# Side-chain substitutions in an antibody Fv against a Trichonephila DEK C-terminal domain-containing protein

The target is a DEK C-terminal domain-containing protein from Trichonephila: MYKNALKEDLIRVVEDLDGTVESTDTIAKLKTKIEKSSTFESDPDFVKTLIQNCIDERVSRNEREATLEKQKVELA

The starting Fv, numbered sequentially along each chain, is: VH: EVQLVESGGGLVQPGGSLRLSCAASGFTFSSYWMVWVRQAPGKGLEWVAFILGKTGYAYYADTMKGRFTISRDNSKNTLYLQMNSLRAEDTAVYYCTRHNFSTQIWDVWGQGTLVTVSS VL: DIQMTQSPSSLSASVGDRVTITCSASSSVSDVYWYQQKPGKSPKPWIYRTSNLESGVPSRFSGSGSGTDFTLTISSLQPEDFATYYCQHHKLLSTTFGQGTKVEIK

The two are predicted to dock like this:
Amino acid sequence: MYKNALKEDLIRVVEDLDGTVESTDTIAKLKTKIEKSSTFESDPDFVKTLIQNCIDERVSRNEREATLEKQKVELA
Amino acid sequence: EVQLVESGGGLVQPGGSLRLSCAASGFTFSSYWMVWVRQAPGKGLEWVAFILGKTGYAYYADTMKGRFTISRDNSKNTLYLQMNSLRAEDTAVYYCTRHNFSTQIWDVWGQGTLVTVSS
Amino acid sequence: DIQMTQSPSSLSASVGDRVTITCSASSSVSDVYWYQQKPGKSPKPWIYRTSNLESGVPSRFSGSGSGTDFTLTISSLQPEDFATYYCQHHKLLSTTFGQGTKVEIK
Repeated sequence: MYKNALKEDLIRVVEDLDGTVESTDTIAKLKTKIEKSSTFESDPDFVKTLIQNCIDERVSRNEREATLEKQKVELA
Repeated sequence: EVQLVESGGGLVQPGGSLRLSCAASGFTFSSYWMVWVRQAPGKGLEWVAFILGKTGYAYYADTMKGRFTISRDNSKNTLYLQMNSLRAEDTAVYYCTRHNFSTQIWDVWGQGTLVTVSS
Repeated sequence: DIQMTQSPSSLSASVGDRVTITCSASSSVSDVYWYQQKPGKSPKPWIYRTSNLESGVPSRFSGSGSGTDFTLTISSLQPEDFATYYCQHHKLLSTTFGQGTKVEIK
């Protein structure tokens, strides 16, 4: 479920599951908040999808930023 | 108290566009998933789309994909449904509703706004 | 997609009758959710997670079931129970409603 997840992904997931994120929350605490959510109890497959969506969006954003930076260097 | 009020319905021609609004009050809007459900005259309930509170990820019924866009403005406590390429079968009362995290049921409903698509 | 089929589509019953409405899913679901709707009104949340009554729902209502077959039962029908009842399956990415069951006075 958490393969390739970063802390920023878990924060986004907790916030969408009606969780409160504290600045001091560890990755372990964030996973606990996800797994104890009512949404996870009722529809764990949706939560898995939400985690993957957050990971995929982050990876896609990073790839776009890297491509734009390479293009800027090539045009200089 | 907790209240949802839909607006923006009306008469529109086939192929036209319309934007529905849902004004929310009495709760922390940005913390809740919001949902559009429609009901054709004399027919049952049909889920249209829902949108997450923080990330804003949107999920659509298969029959709605590509024509309808759900969005929200958390600073205005308002949910939207942009409807394009409207067809006669889109004629319905459109409800906004709120997802309850504890129970997973849609617990608060607006009064609905009627969209009529007719030549 | 999971299809939800309610049975019957409508029924006519007298005050005091025991009424049972069924909701059948095309494949297994974890839970169903029930809504009550009266003519000209918005739906009301009624039963969540198959068997739990929403606040203010009378105890004559009950919900049960698992897998593909779920029921809403009214033990002794009252005048205020005449409405259409909708079941909804639990999976968020493929959320669908049953077609509804209209309960009318005989």

All structures and binding effects here are computed, not measured, and may be mistaken.

## 1. VH K54→Y and T55→E

The Fv is changed by VH K54→Y and T55→E, and what follows for predicted binding is severe impairment. In the starting design, our current lead, both CDR-H2 residues hydrogen-bond through their backbones to target D16, and the T55 hydroxyl joins in. The candidate cannot be placed reliably. Trading lysine for tyrosine and adding glutamate beside target E15 and D16 plausibly creates repulsion, though the two effects cannot be separated.

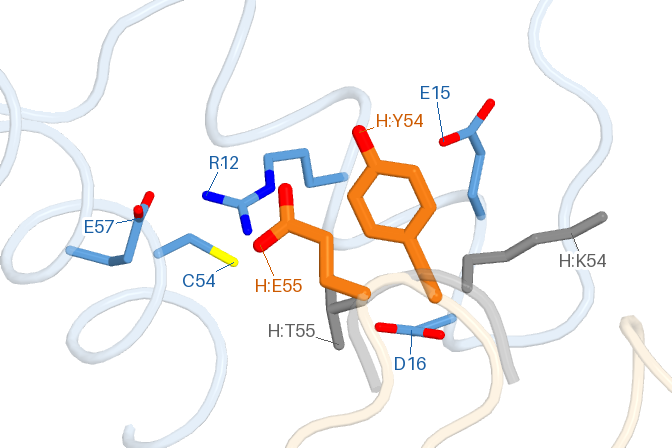
VH K54→Y and T55→E overlaid on the earlier pose near target R12, E15 and D16, with old side chains gray, new ones orange and target residues blue. Here and below, any dashes link polar atoms that lie close in one sampled model; only those that persist from model to model count as bonds in the text.

## 2. VH L52→R

VH L52→R seems to hurt predicted binding badly. This CDR-H2 leucine lies against target D16, F46 and L50, and with arginine no dependable pose emerges. Despite the nearby aspartate, I suspect a long, charged side chain fits poorly against the phenylalanine and leucine.

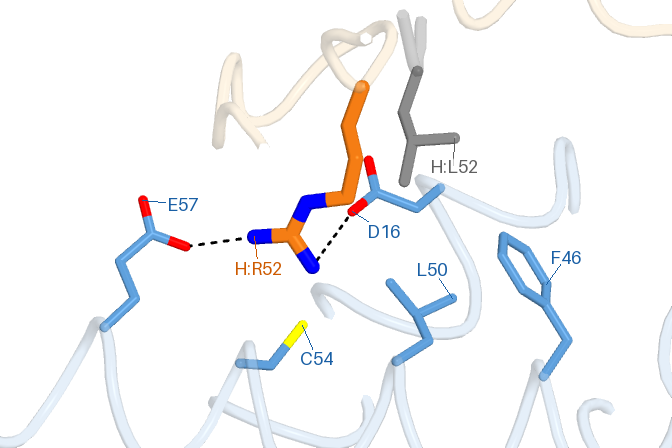
VH L52→R with target D16, F46 and L50.

## 3. VH Y57→L and VL L92→Y

With VH Y57→L and VL L92→Y, predicted association is on par with the current lead, which stays. In CDR-H2, Y57 hydrogen-bonds to target R12 and the N53 backbone and covers L50, N53 and C54; leucine keeps only the packing on N53. In CDR-L3, VL Y92 retains the backbone bond to target D43 but leaves F46, and the salt bridge from VL K91 to target D45 goes. The contacts do not explain why these losses cost so little.

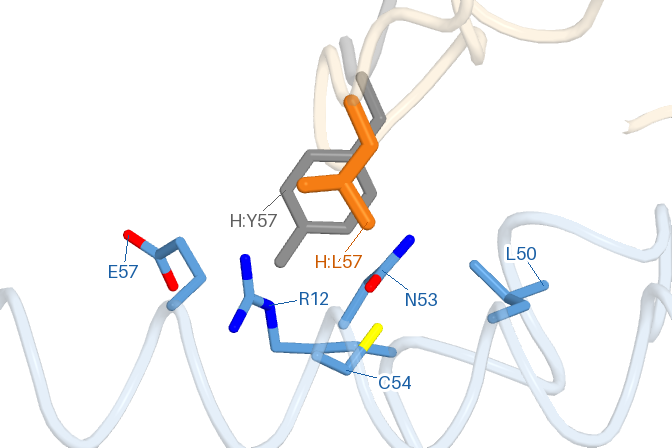
VH Y57→L with target R12, L50, N53 and C54.

## 4. VH L52→V and VL L93→I

The prediction for VH L52→V with VL L93→I is a large impairment. Both leucines touch target F46, with VH L52 also reaching D16 and L50, and VL L93, in CDR-L3, reaching T49. The pose becomes uncertain. Both replacements are hydrophobic but β-branched, so shape may matter here as well as greasiness, at one position or both.

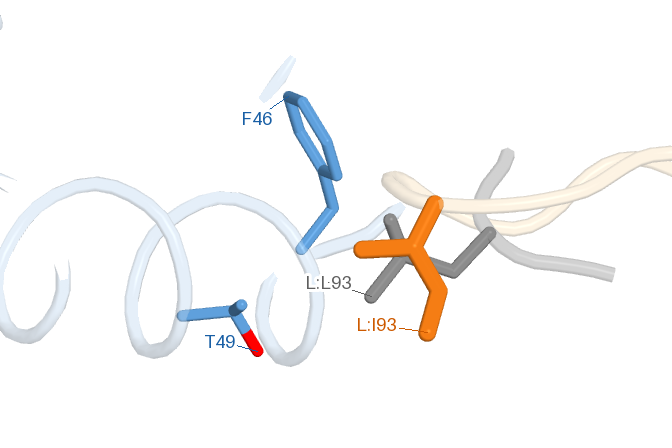
VL L93→I overlaid on the earlier pose beside target F46 and T49.

## 5. VH T55→Q

We next have VH T55→Q alone, and modelled binding falls steeply. Threonine sits against target R12 and D16 and hydrogen-bonds to the aspartate; glutamine yields no trustworthy complex. Since this replacement is neutral, repulsion need not be the whole story in candidate 1. The site probably suits a short side chain with a hydroxyl close to the backbone.

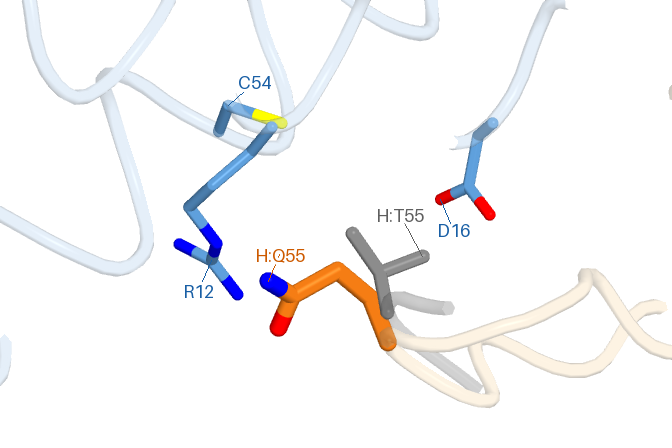
VH T55→Q overlaid on the earlier pose near target R12, D16 and C54.

## 6. VH F50→W

VH F50→W appears, in the model, to do serious harm to binding. This CDR-H2 phenylalanine rests against target F46, and the tryptophan version has no convincing placement. Aromatic character is preserved, so the likely trouble is a larger ring in an already crowded spot.

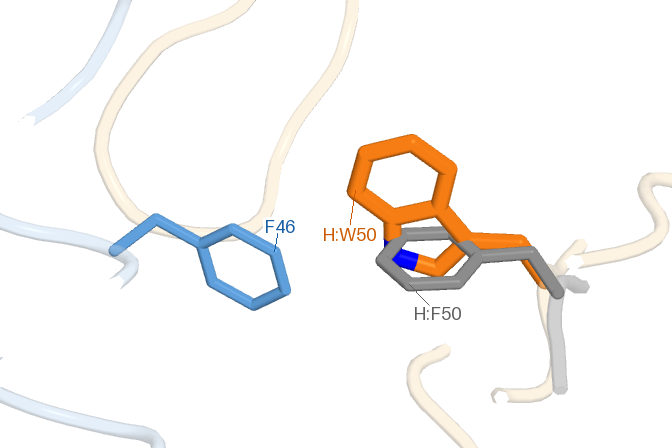
VH F50→W beside target F46.

## 7. VH Y59→R and VL L92→R

For the Fv carrying VH Y59→R and VL L92→R, predicted association is strongly disfavored relative to the current lead. Both original residues contact target F46; VH Y59, in CDR-H2, also hydrogen-bonds to target N53, and the VL L92 backbone to D43. No reliable pose survives. Putting charges around F46 probably spoils its nonpolar surroundings, although either arginine could be responsible.

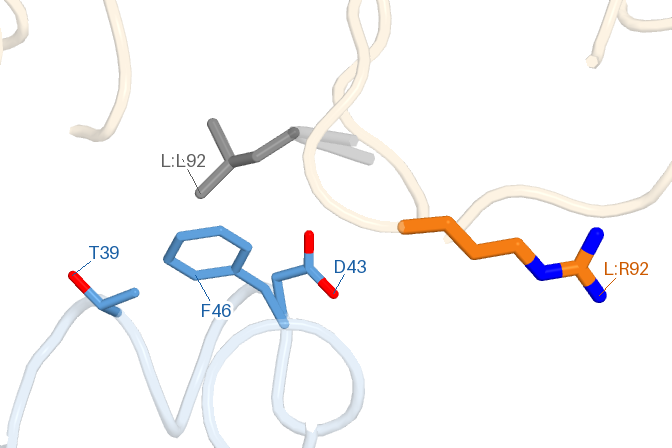
VL L92→R overlaid on the earlier pose near target T39, D43 and F46.

## 8. VH Y57→F and VL L93→F

VH Y57→F with VL L93→F is a probable improvement in modelled binding, and becomes the current lead. VH F57 gives up the tyrosine's hydrogen bonds but still covers target L50, N53 and C54, and now meets E57 along the same helix. VL F93 touches target F46 and T49, as leucine did. Elsewhere, VH F101 gains contact with target D16 and VL K91 loses its salt bridge. The tyrosine hydroxyl looks dispensable, but neither substitution can claim the gain alone.

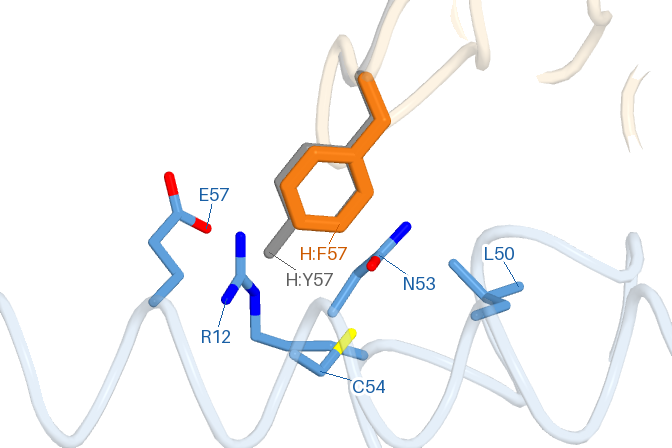
VH Y57→F with target R12, L50, N53, C54 and E57.

## 9. VH F101→L

The lead is changed by VH F101→L, in CDR-H3, and predicted binding is enhanced, so we carry it forward. Phenylalanine spans target D16, L17 and D18, with a backbone bond to S38; leucine touches only D18, in a loop. However, VH Q104 gains a hydrogen bond to target S38, and VL S30 to the backbone of target S42. The smaller side chain may let neighboring loops settle better.

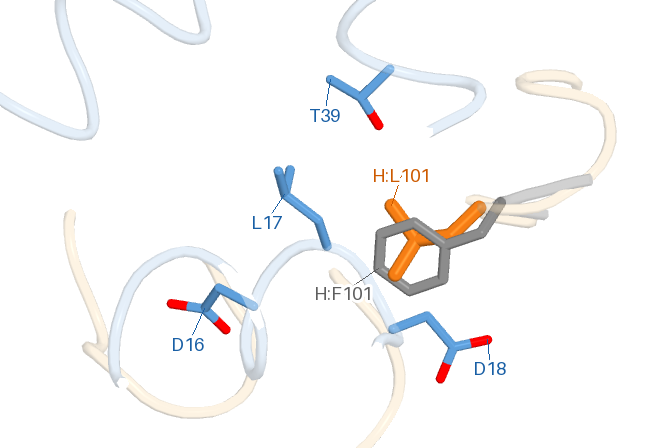
VH F101→L with target D16, L17, D18 and T39.

## 10. VH L101→H and Q104→N

VH L101→H with Q104→N seems to hurt binding in the prediction, and the lead stands. Histidine keeps the contact with target D18 and adds a backbone bond to S38. Further along CDR-H3, glutamine's hydrogen bonds to target S38 and T39 are lost, and asparagine merely grazes S42. VH S102 and VL R49 also let go of target S38, and VL S30 of S42. The shorter amide may lack the reach, though histidine could contribute.

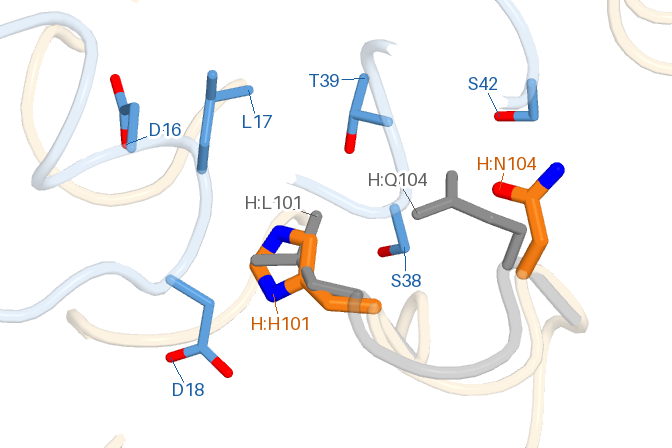
VH L101→H and Q104→N with target D18, S38, T39 and S42.

## 11. VH S31→T and F57→V

With VH S31→T and F57→V, computed association is heavily disfavored against the current lead. S31, in CDR-H1, only brushes target D18, whereas F57 covers L50, N53, C54 and E57. The candidate finds no secure pose. Valine may be too short for that helix face, which even leucine partly reaches, but the threonine is not ruled out.

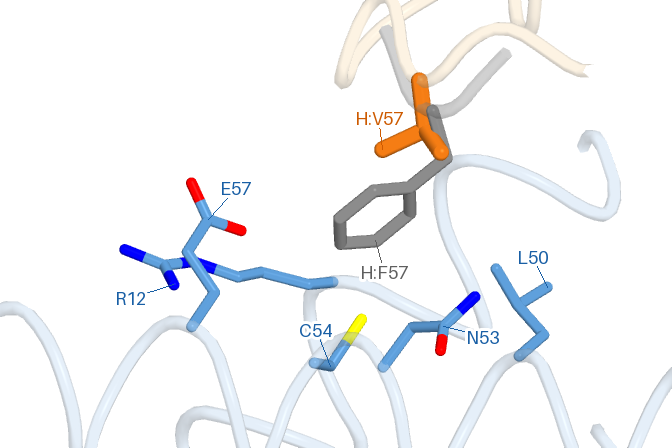
VH F57→V with target L50, N53, C54 and E57.

## 12. VH W33→N

For VH W33→N, the model points to a major impairment. This CDR-H1 tryptophan hydrogen-bonds to the target D16 backbone while its ring meets F46. With asparagine, the complex is no longer well defined. An amide can donate a hydrogen bond, but presumably cannot bridge these two parts of the target as the indole does.

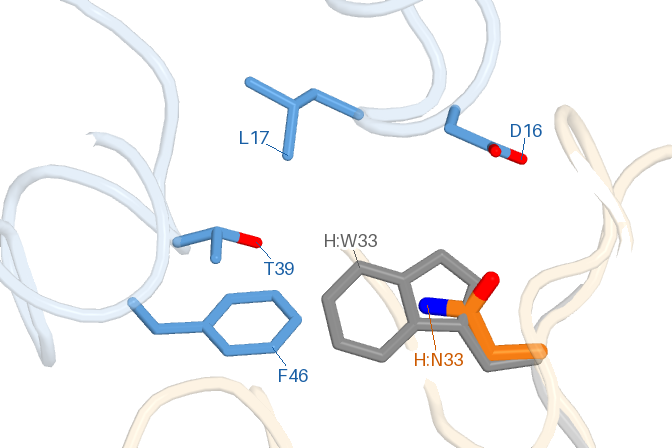
VH W33→N overlaid on the earlier pose near target D16, L17 and F46.

## 13. VH F57→R and VL S30→N

The substitutions are VH F57→R and VL S30→N, and a sharp drop in predicted binding follows. VL N30, in CDR-L1, keeps serine's bond to the target S42 backbone. Arginine forms a salt bridge with target E57 and still touches N53, but leaves L50 and C54 and approaches the like-charged R12. VH L52 also loses target F46 and L50, and VH G53 its bond to D16. The salt bridge apparently cannot pay for this disruption.

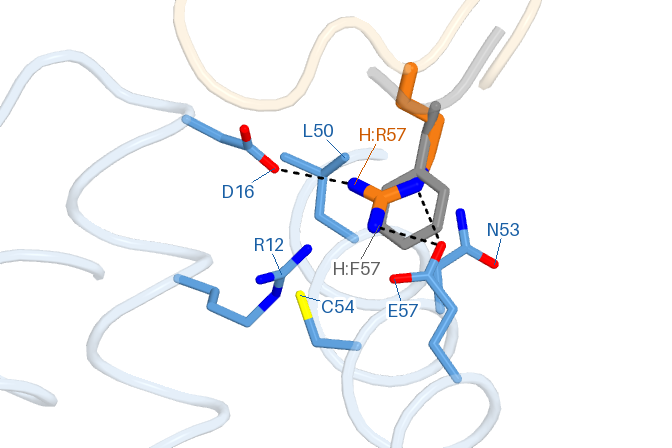
VH F57→R with target R12, L50, N53, C54 and E57.

## 14. VH W33→M and Q104→G

VH W33→M with Q104→G looks very damaging to modelled binding. Methionine still meets target F46 but cannot replace the indole's bond to the D16 backbone. Glycine gives up glutamine's hold on target S38 and T39 and makes no lasting contact. Hydrogen bonds from VH G53, VL S30 and VL R49 go too. Separate polar anchors are removed together, so the blame cannot be divided.

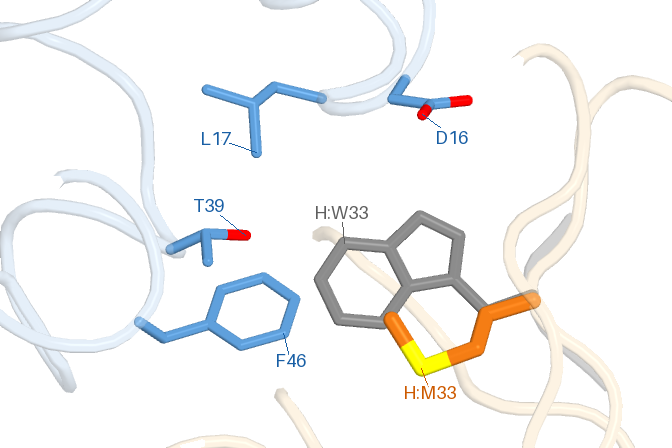
VH W33→M with target D16, L17 and F46.

## 15. VH L101→R and VL K91→Y

For the candidate carrying VH L101→R and VL K91→Y, predicted association is disfavored relative to the current lead. Arginine keeps target D18, adds packing on L17 and hydrogen-bonds to the E15 and L17 backbones. In CDR-L3, tyrosine bonds to target D45, where lysine only skims D43. Yet VH Q104 and VL R49 both lose target S38. As in candidate 10, new bonds may not make up for disturbing that serine.

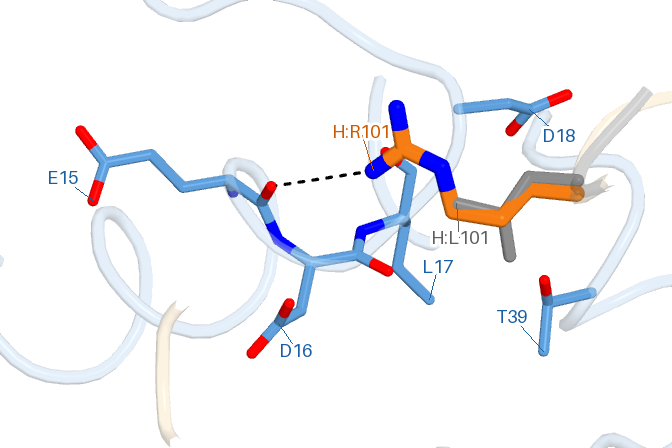
VH L101→R with target E15, D16, L17 and D18.

## 16. VH S102→K and VL F93→L

VH S102→K with VL F93→L gives a probable improvement in predicted binding, and becomes the current lead. In CDR-H3, lysine keeps serine's backbone bond to target S38, while the restored VL leucine still meets target F46 and T49. VH W33 gains target L17 and VL L92 shifts from D45 to F46, though VL S30 loses S42. Better nonpolar packing may be responsible, but neither substitution is isolated, and the lysine shows no salt bridge.

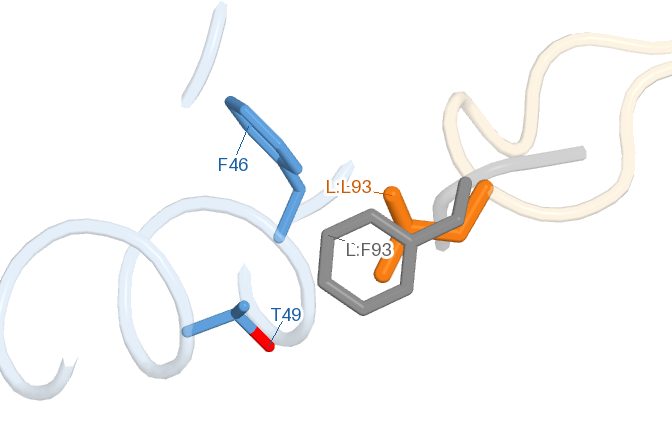
VL F93→L beside target F46 and T49.

## 17. VH T103→V

The Fv is changed by VH T103→V, with no net effect on predicted binding, so the lead is unchanged. Threonine and valine are similar in shape, and each only glances off target S38. The hydroxyl at this CDR-H3 position appears to contribute little.

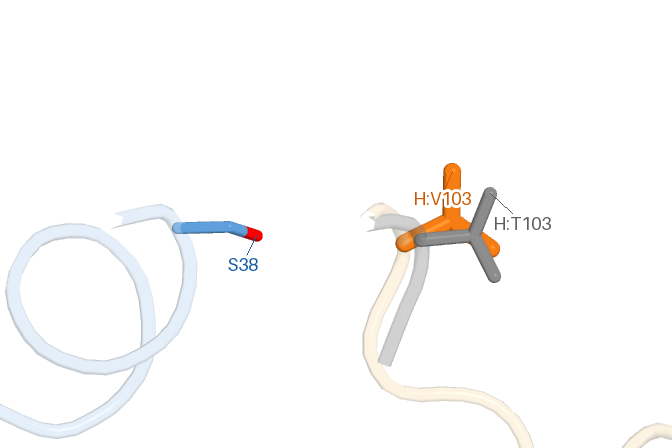
VH T103→V beside target S38.

## What this target wants from a binder

The best design is candidate 16, with a confidently modelled interface and predicted binding far better than at the start. It carries VH Y57→F, F101→L and S102→K, with VL back at its original sequence: VH: EVQLVESGGGLVQPGGSLRLSCAASGFTFSSYWMVWVRQAPGKGLEWVAFILGKTGFAYYADTMKGRFTISRDNSKNTLYLQMNSLRAEDTAVYYCTRHNLKTQIWDVWGQGTLVTVSS VL: DIQMTQSPSSLSASVGDRVTITCSASSSVSDVYWYQQKPGKSPKPWIYRTSNLESGVPSRFSGSGSGTDFTLTISSLQPEDFATYYCQHHKLLSTTFGQGTKVEIK

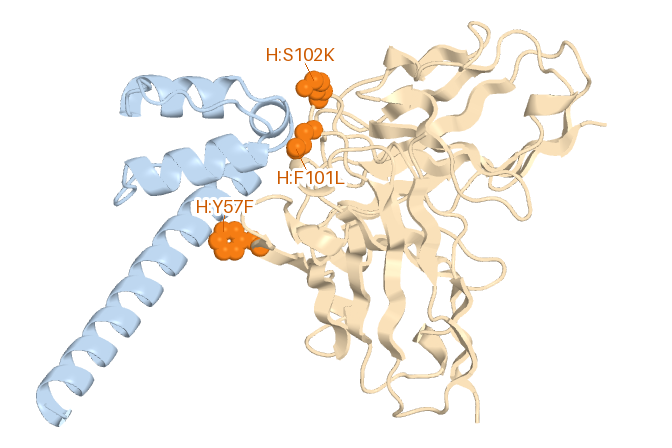
The final complex, with the target pale blue, the Fv pale orange and side chains that differ from the start as orange spheres.

The predictions favor enclosing target F46 in aromatic and leucine side chains: VH W33, F50, L52 and Y59, and VL L92 and L93. They also favor holding target D16 with the VH W33 indole, the backbone of VH G53 to T55, and the short hydroxyl side chain of T55.

Along target L50 to E57, the preferred designs have phenylalanine at VH 57. In CDR-H3, they have leucine at VH 101 beside target D18, a backbone bond from VH 102 to target S38, and glutamine at VH 104 reaching S38 and T39. VH 103 tolerates threonine or valine.

The predictions argue against enlarging VH F50 or T55, shrinking VH W33, and introducing arginine around target F46 or near R12. Shortening VH L52, F57 or Q104 also looks risky, although those changes come only in pairs. Above all, they favor preserving the fit around target D16, F46 and S38 over adding a hydrogen bond or salt bridge at its expense.